# Side-chain swaps in an antibody Fv modelled against THEM4

The starting design is an antibody Fv that lays its CDR-H3 along the N-terminal strand of the acyl-coenzyme A thioesterase THEM4 from Mycobacteriales. Nothing was assayed: all structures and effects on binding are model predictions.

Target: MVSEVVCPPEEEGGPDVAHGGWTASVMDELVGHTLVLRNELAVTGTLTVKFVKPVPVGWDLVGRAWITAREGRKVFVSATLELKSSGAILASADAVMVKRPADHFTDHYRWLEEQ

Starting design: VH: EVQLVESGGGLVQPGGSLRLSCAASGFLLMFWAMNWVRQAPGKGLEWVGEIDTKKYNYTTHYAESVKGRFTISRDDSKNSLYLQMNSLKTEDTAVYYCARLAQKGYIRFLEDYKNAPWGQGTTVTVSS VL: DIVMTQTPLSLSVTPGQPASISCKSSQSLVQRYRWTYLNWVLQKPGQSPQRLIYEVSKRASGVPDRFSGSGSGTDFTLKISRVEAEDVGVYYCMQSLGLTTFGQGTKLEIK

In silico complex, binder last:
Amino acid sequence: MVSEVVCPPEEEGGPDVAHGGWTASVMDELVGHTLVLRNELAVTGTLTVKFVKPVPVGWDLVGRAWITAREGRKVFVSATLELKSSGAILASADAVMVKRPADHFTDHYRWLEEQ
Amino acid sequence: EVQLVESGGGLVQPGGSLRLSCAASGFLLMFWAMNWVRQAPGKGLEWVGEIDTKKYNYTTHYAESVKGRFTISRDDSKNSLYLQMNSLKTEDTAVYYCARLAQKGYIRFLEDYKNAPWGQGTTVTVSS
Amino acid sequence: DIVMTQTPLSLSVTPGQPASISCKSSQSLVQRYRWTYLNWVLQKPGQSPQRLIYEVSKRASGVPDRFSGSGSGTDFTLKISRVEAEDVGVYYCMQSLGLTTFGQGTKLEIK
């Protein structure tokens, strides 16, 4: 999966650099959308983000994500965020996505009621 | 293969009501904002309205020409979109399409744009 | 509402010749994320509409490279470098910045 990404000015964390929280939220969207495109309902179980280089505000970026493995309800997904101009990797992520059945909302309510 | 199939069109008198359905296959409707677009005979495309996902509380928006008369709804468990049309007028005569149009944001997923589907259309005729 | 104005509304072109369609919006189609929410849709005779161009200049899947889009802000152009018989249909510009609106359409015919 390939995407185009731009860090908007309001997500600045340092001078002309994206906030780390924004970068992490982008990585989560990249890994999750890989499953959206496959019509699989899943929630993020774990997300590990490596901040390799500062993410520049306003530059053209490329997001990539791909499935690396499957184990039962777990789907392992990796992602990168890169400069479009050079291909330089700015951030990477590894995630464990947990597939949910269509009725997962019912399970969540049952759990809350038992608390 | 991604498909949208509209149904429920037909002949109805002015002031009448009609309910259109749109069945999605090959993708989960729950992930996508959905739109209705119409085309009167010999005329161009006119956007009718939109409905967002559960994440955005199923928020709807309508063209001024149909506001208050038309209601868009969805049933994600049936992978279906609906258009309830009340107080129909002769100018509502058109082919009605459901469509998955572009999403907004600072991430543009290329697959979302390359293969966004339109349905085949269903014809609504409002005539005495 | 954002008004989309297309010119010309009808175009008759000899096969192999170029064609150009203009679309003007009543306000800028650029927003805070610097994306430009201008798209082109093609409706071939007897068919449903289909996406042709998104974000001003990007081709949808399966669209030949003889189709190109350009422009910025409020002024946009769709060009076909060499018109072919299969290009017949009605071309619409469409904005998605606000509530979606379409241009009036440009009917392309072969002469």
């Amino acid at each position: 999966m390939v995407s185009e990404v731009v860090c908007p000015p309001e997500e600045e964390g340092g001078p002309d650099v994206a906030h780390g929280g924004w970068t992490a939220s982008v990585m989560d969207e990249l890994v999750g959308h890989t499953l959206v495109l496959r019509n699989e309902l899943a929630v993020t179980g774990t997300l590990t983000v490596k901040f390799v280089k500062p993410v520049p505000v306003g530059w053209d970026l490329v997001g990539r994500a791909w499935i690396t493995a499957r184990e039962g309800r777990k789907v392992f997904v990796s992602a990168t965020l890169e400069l479009k101009s050079s291909g330089a990797i700015l951030a990477s992520a590894d995630a464990v996505m947990v597939k949910r059945p269509a009725d997962h909302f019912t399970d969540h309510y049952r759990w809350l009621e038992e608390q | 293969e991604v498909q949208l199939v509209e149904s429920g069109g037909g002949l109805v008198q002015p002031g009448g009501s009609l309910r259109l359905s749109c069945a999605a296959s090959g993708f989960l409707l729950m992930f996508w904002a959905m739109n209705w677009v119409r085309q009167a005979p010999g005329k161009g495309l006119e956007w009718v309205g939109e409905i967002d996902t559960k994440k955005y509380n199923y928020t709807t928006h309508y063209a001024e020409s149909v506001k208050g008369r038309f209601t868009i709804s969805r049933d994600d468990s049936k992978n279906s979109l609906y258009l309830q049309m009340n107080s129909l007028k002769t100018e509502d005569t058109a082919v009605y399409y459901c469509a998955r149009l572009a999403q907004k944001g600072y991430i543009r997923f290329l697959e979302d744009y390359k293969n966004a589907p339109w349905g085949q259309g269903t014809t609504v005729t409002v005539s005495s | 509402d954002i008004v989309m104005t297309q010119t010309p509304l009808s175009l008759s072109v000899t096969p192999g010749q170029p064609a150009s369609i203009s679309c003007k919006s009543s306000q800028s189609l650029v927003q805070r994320y610097r994306w430009t929410y201008l798209n082109w849709v093609l409706q071939k005779p007897g068919q449903s509409p289909q996406r042709l161009i998104y974000e001003v200049s990007k081709r949808a899947s399966g669209v030949p490279d003889r189709f190109s889009g350009s422009g910025s802000g409020t002024d946009f152009t769709l060009k076909i470098s060499r018109v072919e018989a299969e290009d017949v249909g009605v071309y619409y510009c469409m904005q998605s910045l606000g509530l979606t609106t379409f241009g009036q359409g440009t009917k392309l015919e072969i002469k």

Binder residues carry H: (heavy) or L: (light), target residues have no prefix, and numbering is sequential along each chain.

H:Tyr106, H:Arg108 and H:Leu110 form main-chain hydrogen bonds with Val6, Glu4 and Val2, while H:Ile107 and H:Phe109 reach the neighbouring helix. CDR-H1 covers Val36 to Leu41, and the light chain meets Glu4 to Glu10. Each mutant is made from, and compared with, the working design, the best so far.

## Mutant 1: L:R34G

L:Arg34, which hydrogen-bonds to the Gly58 backbone, becomes glycine. Predicted affinity is about the same. Glycine makes no lasting contact, so the bond appears dispensable, or offset by gains such as a salt bridge from H:Lys55 to Glu29.

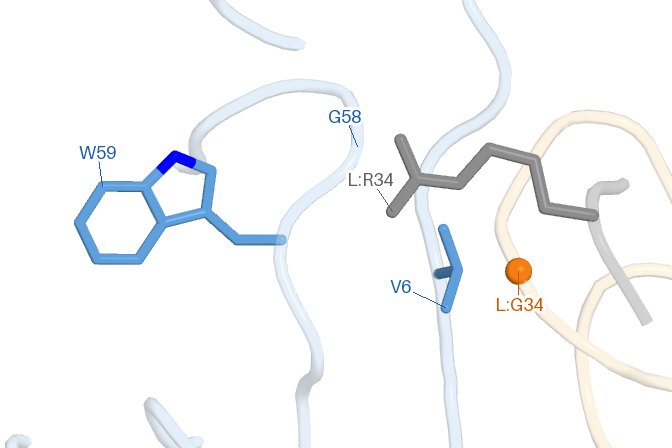
L:R34G beside Val6, Gly58 and Trp59, with the old side chain gray, the new residue orange and the target blue. In every panel, a dashed line is a polar contact in that particular model; the discussion ignores those that don't recur across predictions.

## Mutant 2: L:Y33H

Histidine replaces L:Tyr33, which rests on Pro8. The mutant comes out level in the prediction. Histidine also meets Pro8, suggesting that either ring serves.

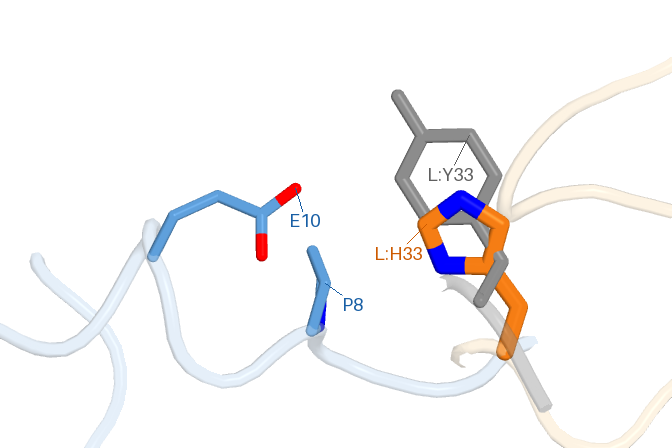
L:Y33H near Pro8 and Glu10.

## Mutant 3: H:Y106F/H:R108G/H:E111K

Before these swaps, H:Tyr106 bonds to Val6 and touches Pro8, Trp22 and Val26, H:Arg108 pairs with Glu4, and H:Glu111 touches Leu37. The modelled interaction gets far weaker. H:Phe106 lies against Ser25, Val26 and Glu29, H:Gly108 pairs with Val6, and H:Lys111 meets His33. The loop has apparently slipped along the strand, though no single swap can be blamed.

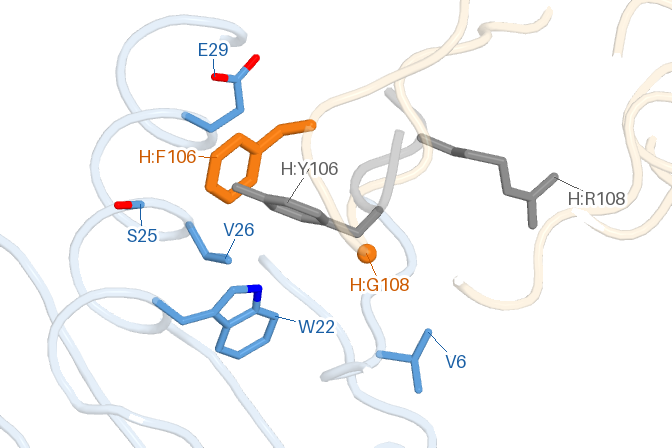
H:Y106F/H:R108G near Val6, Ser25, Val26 and Glu29, with the old binder overlaid on the new pose.

## Mutant 4: H:I107S

H:Ile107, nestled among Val5, Val26 and Glu29, becomes serine. This mutant underperforms in silico. Serine hydrogen-bonds to Glu29, but the valine contacts vanish and H:Leu110 releases Val2. A polar bond probably cannot replace the nonpolar packing between strand and helix.

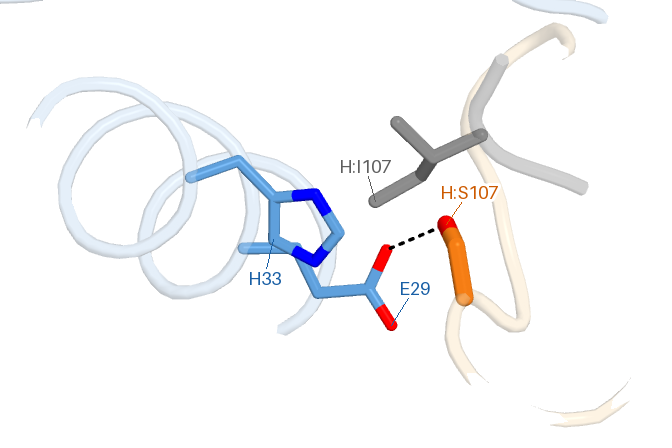
H:I107S near Glu29 and His33, with the old binder overlaid on the new pose.

## Mutant 5: L:W35L

Leucine replaces L:Trp35, which spans Glu4, Val5 and Val6. Predicted affinity hardly moves. Leucine reaches only Glu4, so the ring's wider coverage seems unnecessary.

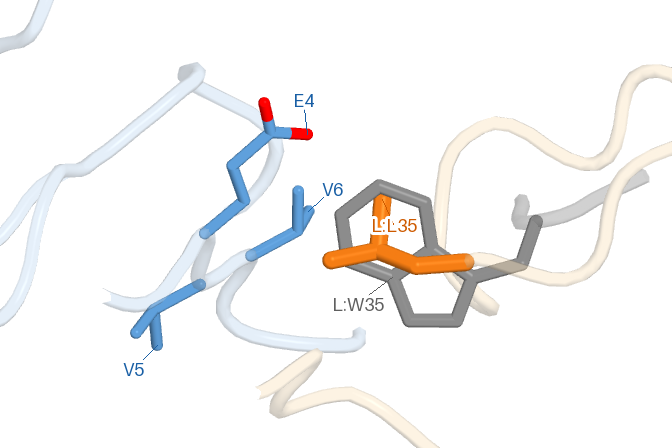
L:W35L beside Glu4, Val5 and Val6.

## Mutant 6: H:Y106V

Valine replaces H:Tyr106, which pairs with Val6 and leans on Pro8, Trp22 and Val26. The mutant comes out ahead in the prediction and becomes the working design. Valine keeps only the Val6 bond and Pro8 contact, while H:Lys54 gains Tyr109. Its β-branched shape may favor the extended backbone needed for strand pairing.

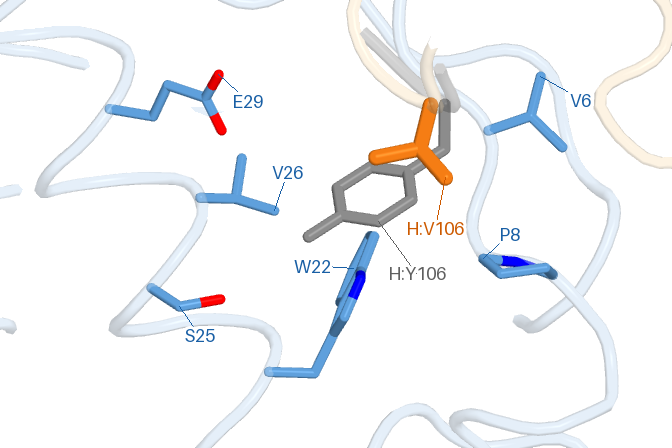
H:Y106V among Val6, Pro8, Trp22 and Val26.

## Mutant 7: L:W35R

L:Trp35, lying across Glu4 to Val6, becomes arginine. The modelled interaction is essentially unchanged. Arginine forms salt bridges with Glu4 and Asp60, perhaps offset by repulsion from Lys84 and loss of the bond between H:Val106 and Val6.

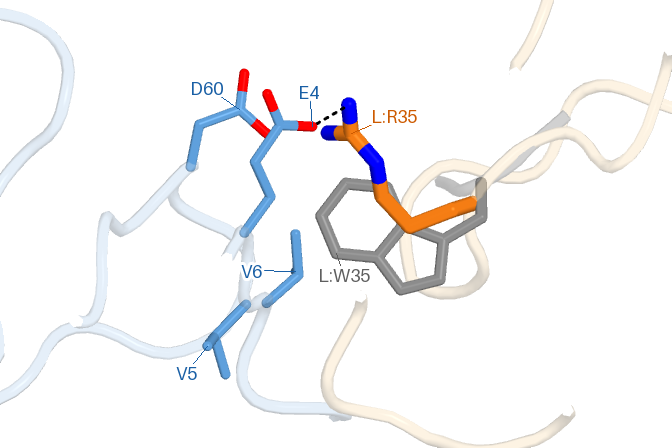
L:W35R with Glu4, Val5, Val6 and Asp60.

## Mutant 8: H:F27Y/H:I107V/L:R34M

H:Phe27 grazes Asn39, H:Ile107 contacts Val5, Val26 and Glu29, and L:Arg34 engages Gly58 and Asp60. With all three swapped, predicted affinity is much lower. H:Tyr27 and H:Val107 keep the same partners, while L:Met34 trades polar bonds for contact with Val6. Looser packing by the shorter valine may contribute, but the cause is not isolated.

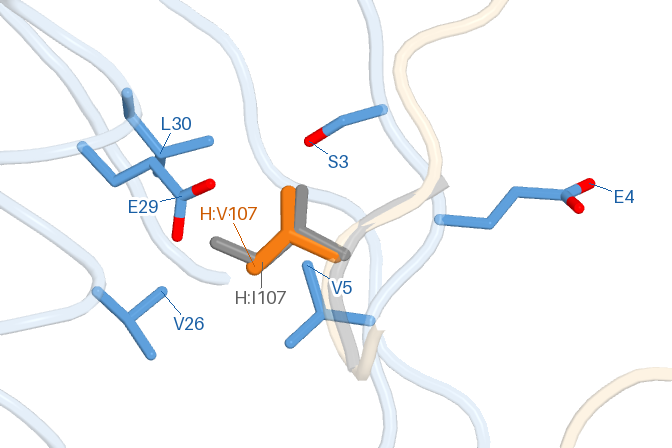
H:I107V among Val5, Val26, Glu29 and Leu30.

## Mutant 9: H:V106W

H:Val106, bonded to Val6 and touching Pro8, becomes tryptophan. The mutant is expected to be a weaker binder. Tryptophan keeps both contacts and adds Trp22. As with tyrosine, the large ring may fit less comfortably than valine despite touching more.

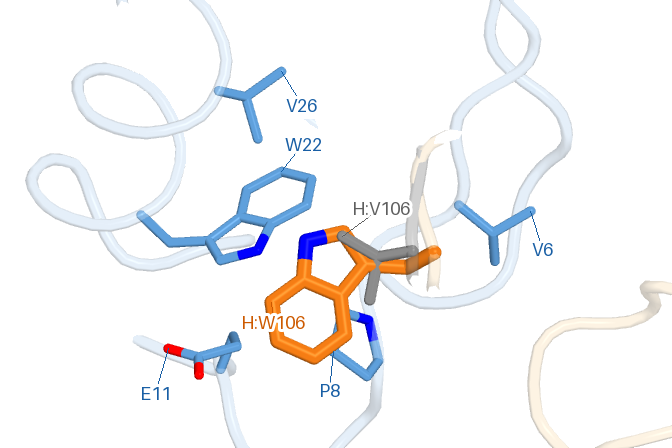
H:V106W near Val6, Pro8 and Trp22.

## Mutant 10: H:F27N

Asparagine replaces H:Phe27, which only brushes Asn39. The two designs tie in silico. Asparagine's contact is equally marginal, consistent with a peripheral position.

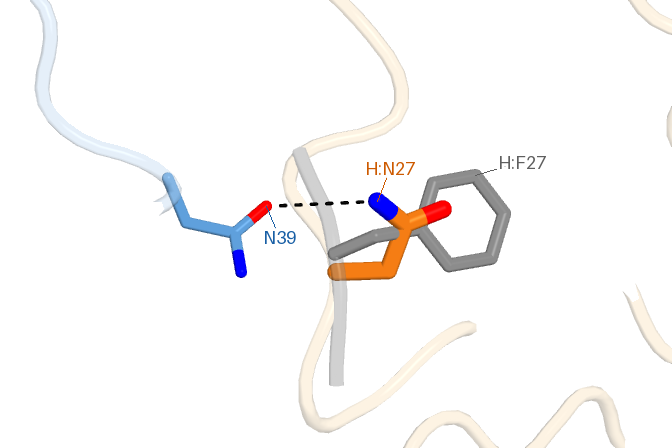
H:F27N beside Asn39.

## Mutant 11: H:W32S/H:R108K/H:D112S

These swaps alter H:Trp32, which rests on Val36, H:Arg108, paired with Glu4, and H:Asp112, hydrogen-bonded to His33. The mutant comes out far behind in the prediction. H:Lys108 and H:Ser112 preserve those bonds, but H:Ser32 loses contact and H:Phe31 leaves Leu41. Eroded CDR-H1 packing is a plausible cause, although the swaps cannot be separated.

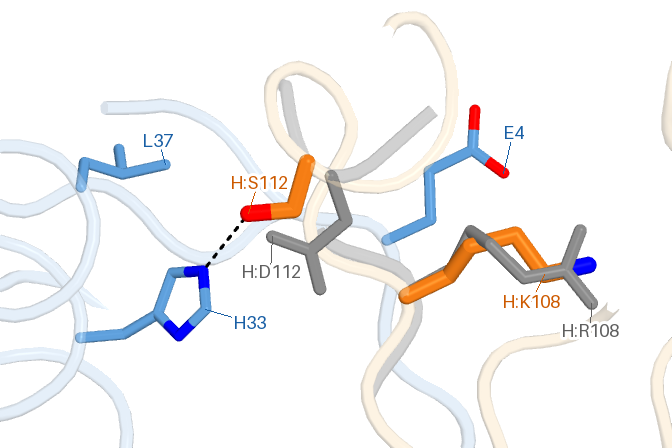
H:R108K/H:D112S with Glu4, His33 and Leu37.

## Mutant 12: H:W32Y/H:V106Y/L:Q31S

Beforehand, H:Trp32 touches Val36, H:Val106 engages Val6 and Pro8, and L:Gln31 has no stable partner. The triple mutant outperforms the working design in silico and replaces it. H:Tyr32 keeps Val36, the restored H:Tyr106 adds Trp22, and L:Ser31 stays free. Since valine earlier beat tyrosine at H:106, the gain may come from the other swaps or from the combination.

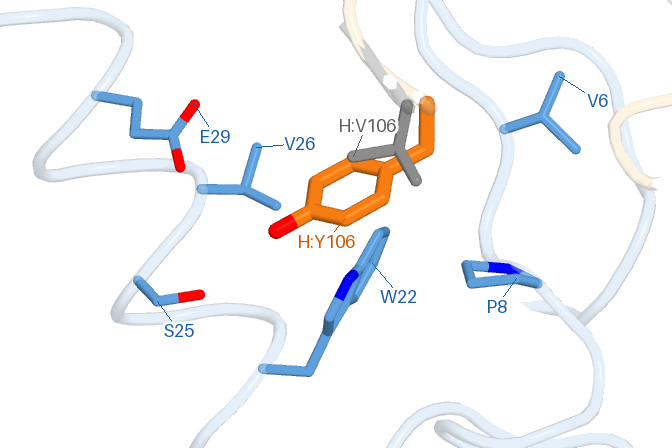
H:V106Y among Val6, Pro8, Trp22 and Val26.

## Mutant 13: H:F31L

Leucine replaces H:Phe31, which bridges Val36 and Leu41. Predicted affinity is lower. Leucine holds only Val36, probably lacking the reach to cover both.

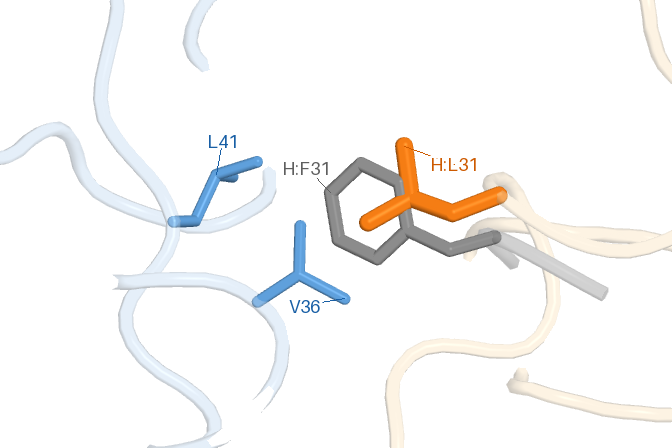
H:F31L beside Val36 and Leu41.

## Mutant 14: H:Y32H

H:Tyr32, seated on Val36, becomes histidine. The modelled interaction gets weaker. Histidine finds no steady partner, and H:Phe109 loses Leu30. A smaller, more polar ring seems ill suited to this hydrophobic patch.

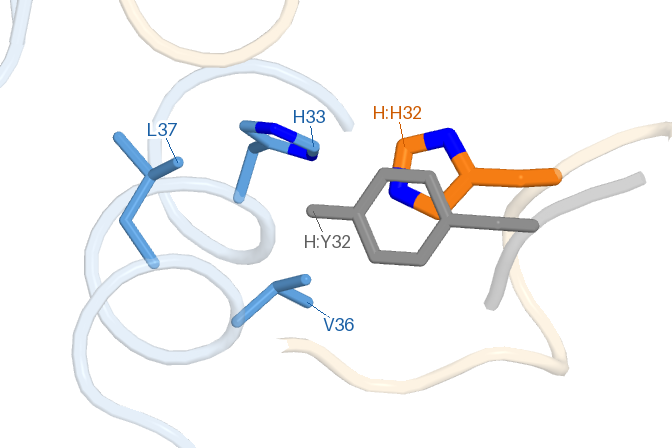
H:Y32H near His33, Val36 and Leu37.

## Mutant 15: H:F109S

Serine replaces H:Phe109, which sits among Met1, Ser3, Leu30 and His33. The mutant is expected to be a much weaker binder. Serine merely skims Val2, Ser3, His33 and Leu37, probably leaving a gap between strand and helix.

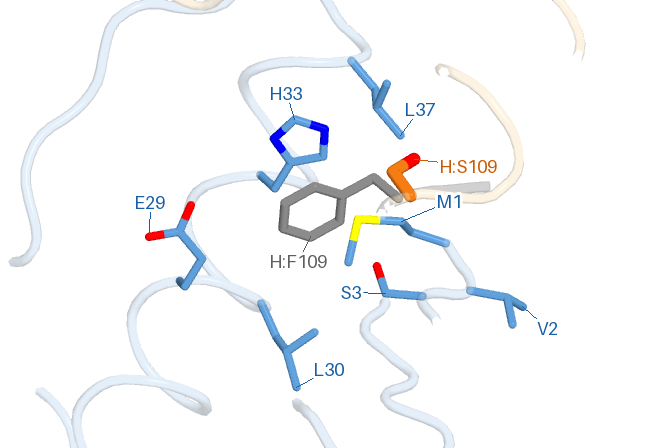
H:F109S among Met1, Ser3, Leu30 and His33.

## Mutant 16: L:K58N

L:Lys58, salt-bridged to Glu4 and close to Lys84, becomes asparagine. Predicted affinity holds steady. Asparagine engages neither, so losing an attraction and a repulsion together may balance out.

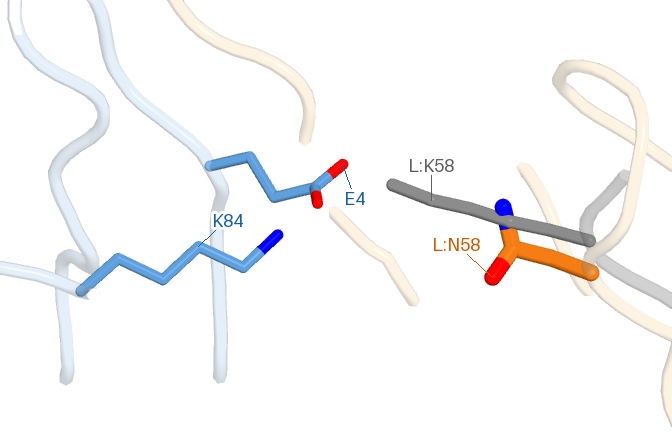
L:K58N with Glu4 and Lys84.

## Mutant 17: L:Y37E

Glutamate replaces L:Tyr37, which has no persistent target contact. The modelled interaction gets stronger, and the swap is kept. Glutamate also stays clear of the target. L:Tyr33 gains Val6, while heavy-chain contacts with Asn39 and Leu41 and a salt bridge to Glu4 lapse. These shifts do not explain the gain.

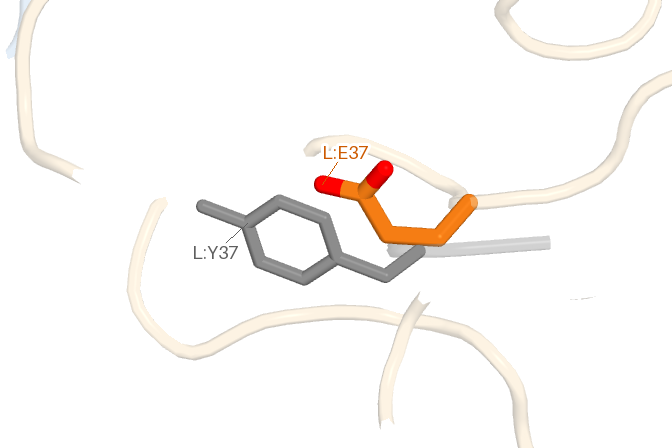
L:Y37E, with no target residue near enough to draw.

## The best design and what the target favors

Mutant 17 is the best overall, with far higher predicted affinity than the start. It carries H:W32Y/L:Q31S/L:Y37E, with H:106 back to tyrosine.

Final design: VH: EVQLVESGGGLVQPGGSLRLSCAASGFLLMFYAMNWVRQAPGKGLEWVGEIDTKKYNYTTHYAESVKGRFTISRDDSKNSLYLQMNSLKTEDTAVYYCARLAQKGYIRFLEDYKNAPWGQGTTVTVSS VL: DIVMTQTPLSLSVTPGQPASISCKSSQSLVSRYRWTELNWVLQKPGQSPQRLIYEVSKRASGVPDRFSGSGSGTDFTLKISRVEAEDVGVYYCMQSLGLTTFGQGTKLEIK

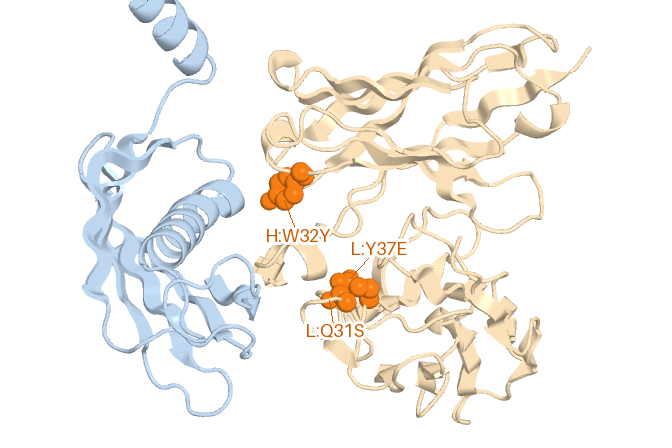
The final complex, with the target pale blue, the binder pale orange and side chains differing from the start as orange spheres.

The predictions favor a CDR-H3 whose backbone at H:106, H:108 and H:110 pairs in register with Val6, Glu4 and Val2. Between these, hydrophobic H:Ile107 and H:Phe109 join strand to helix. At H:106, valine fares best in single swaps, although tyrosine is compatible with the best design. The Val36 and Leu41 patch favors large aromatics: phenylalanine at H:31 and tyrosine or tryptophan at H:32.

Light-chain positions L:33, L:34, L:35 and L:58 tolerate the single swaps tried, and added salt bridges at L:35 bring no predicted benefit. Glutamate is favored over tyrosine at L:37, for unclear reasons. The predictions argue against small polar residues at H:107 or H:109, leucine at H:31, histidine at H:32, tryptophan at H:106, and combinations that shift the strand pairing.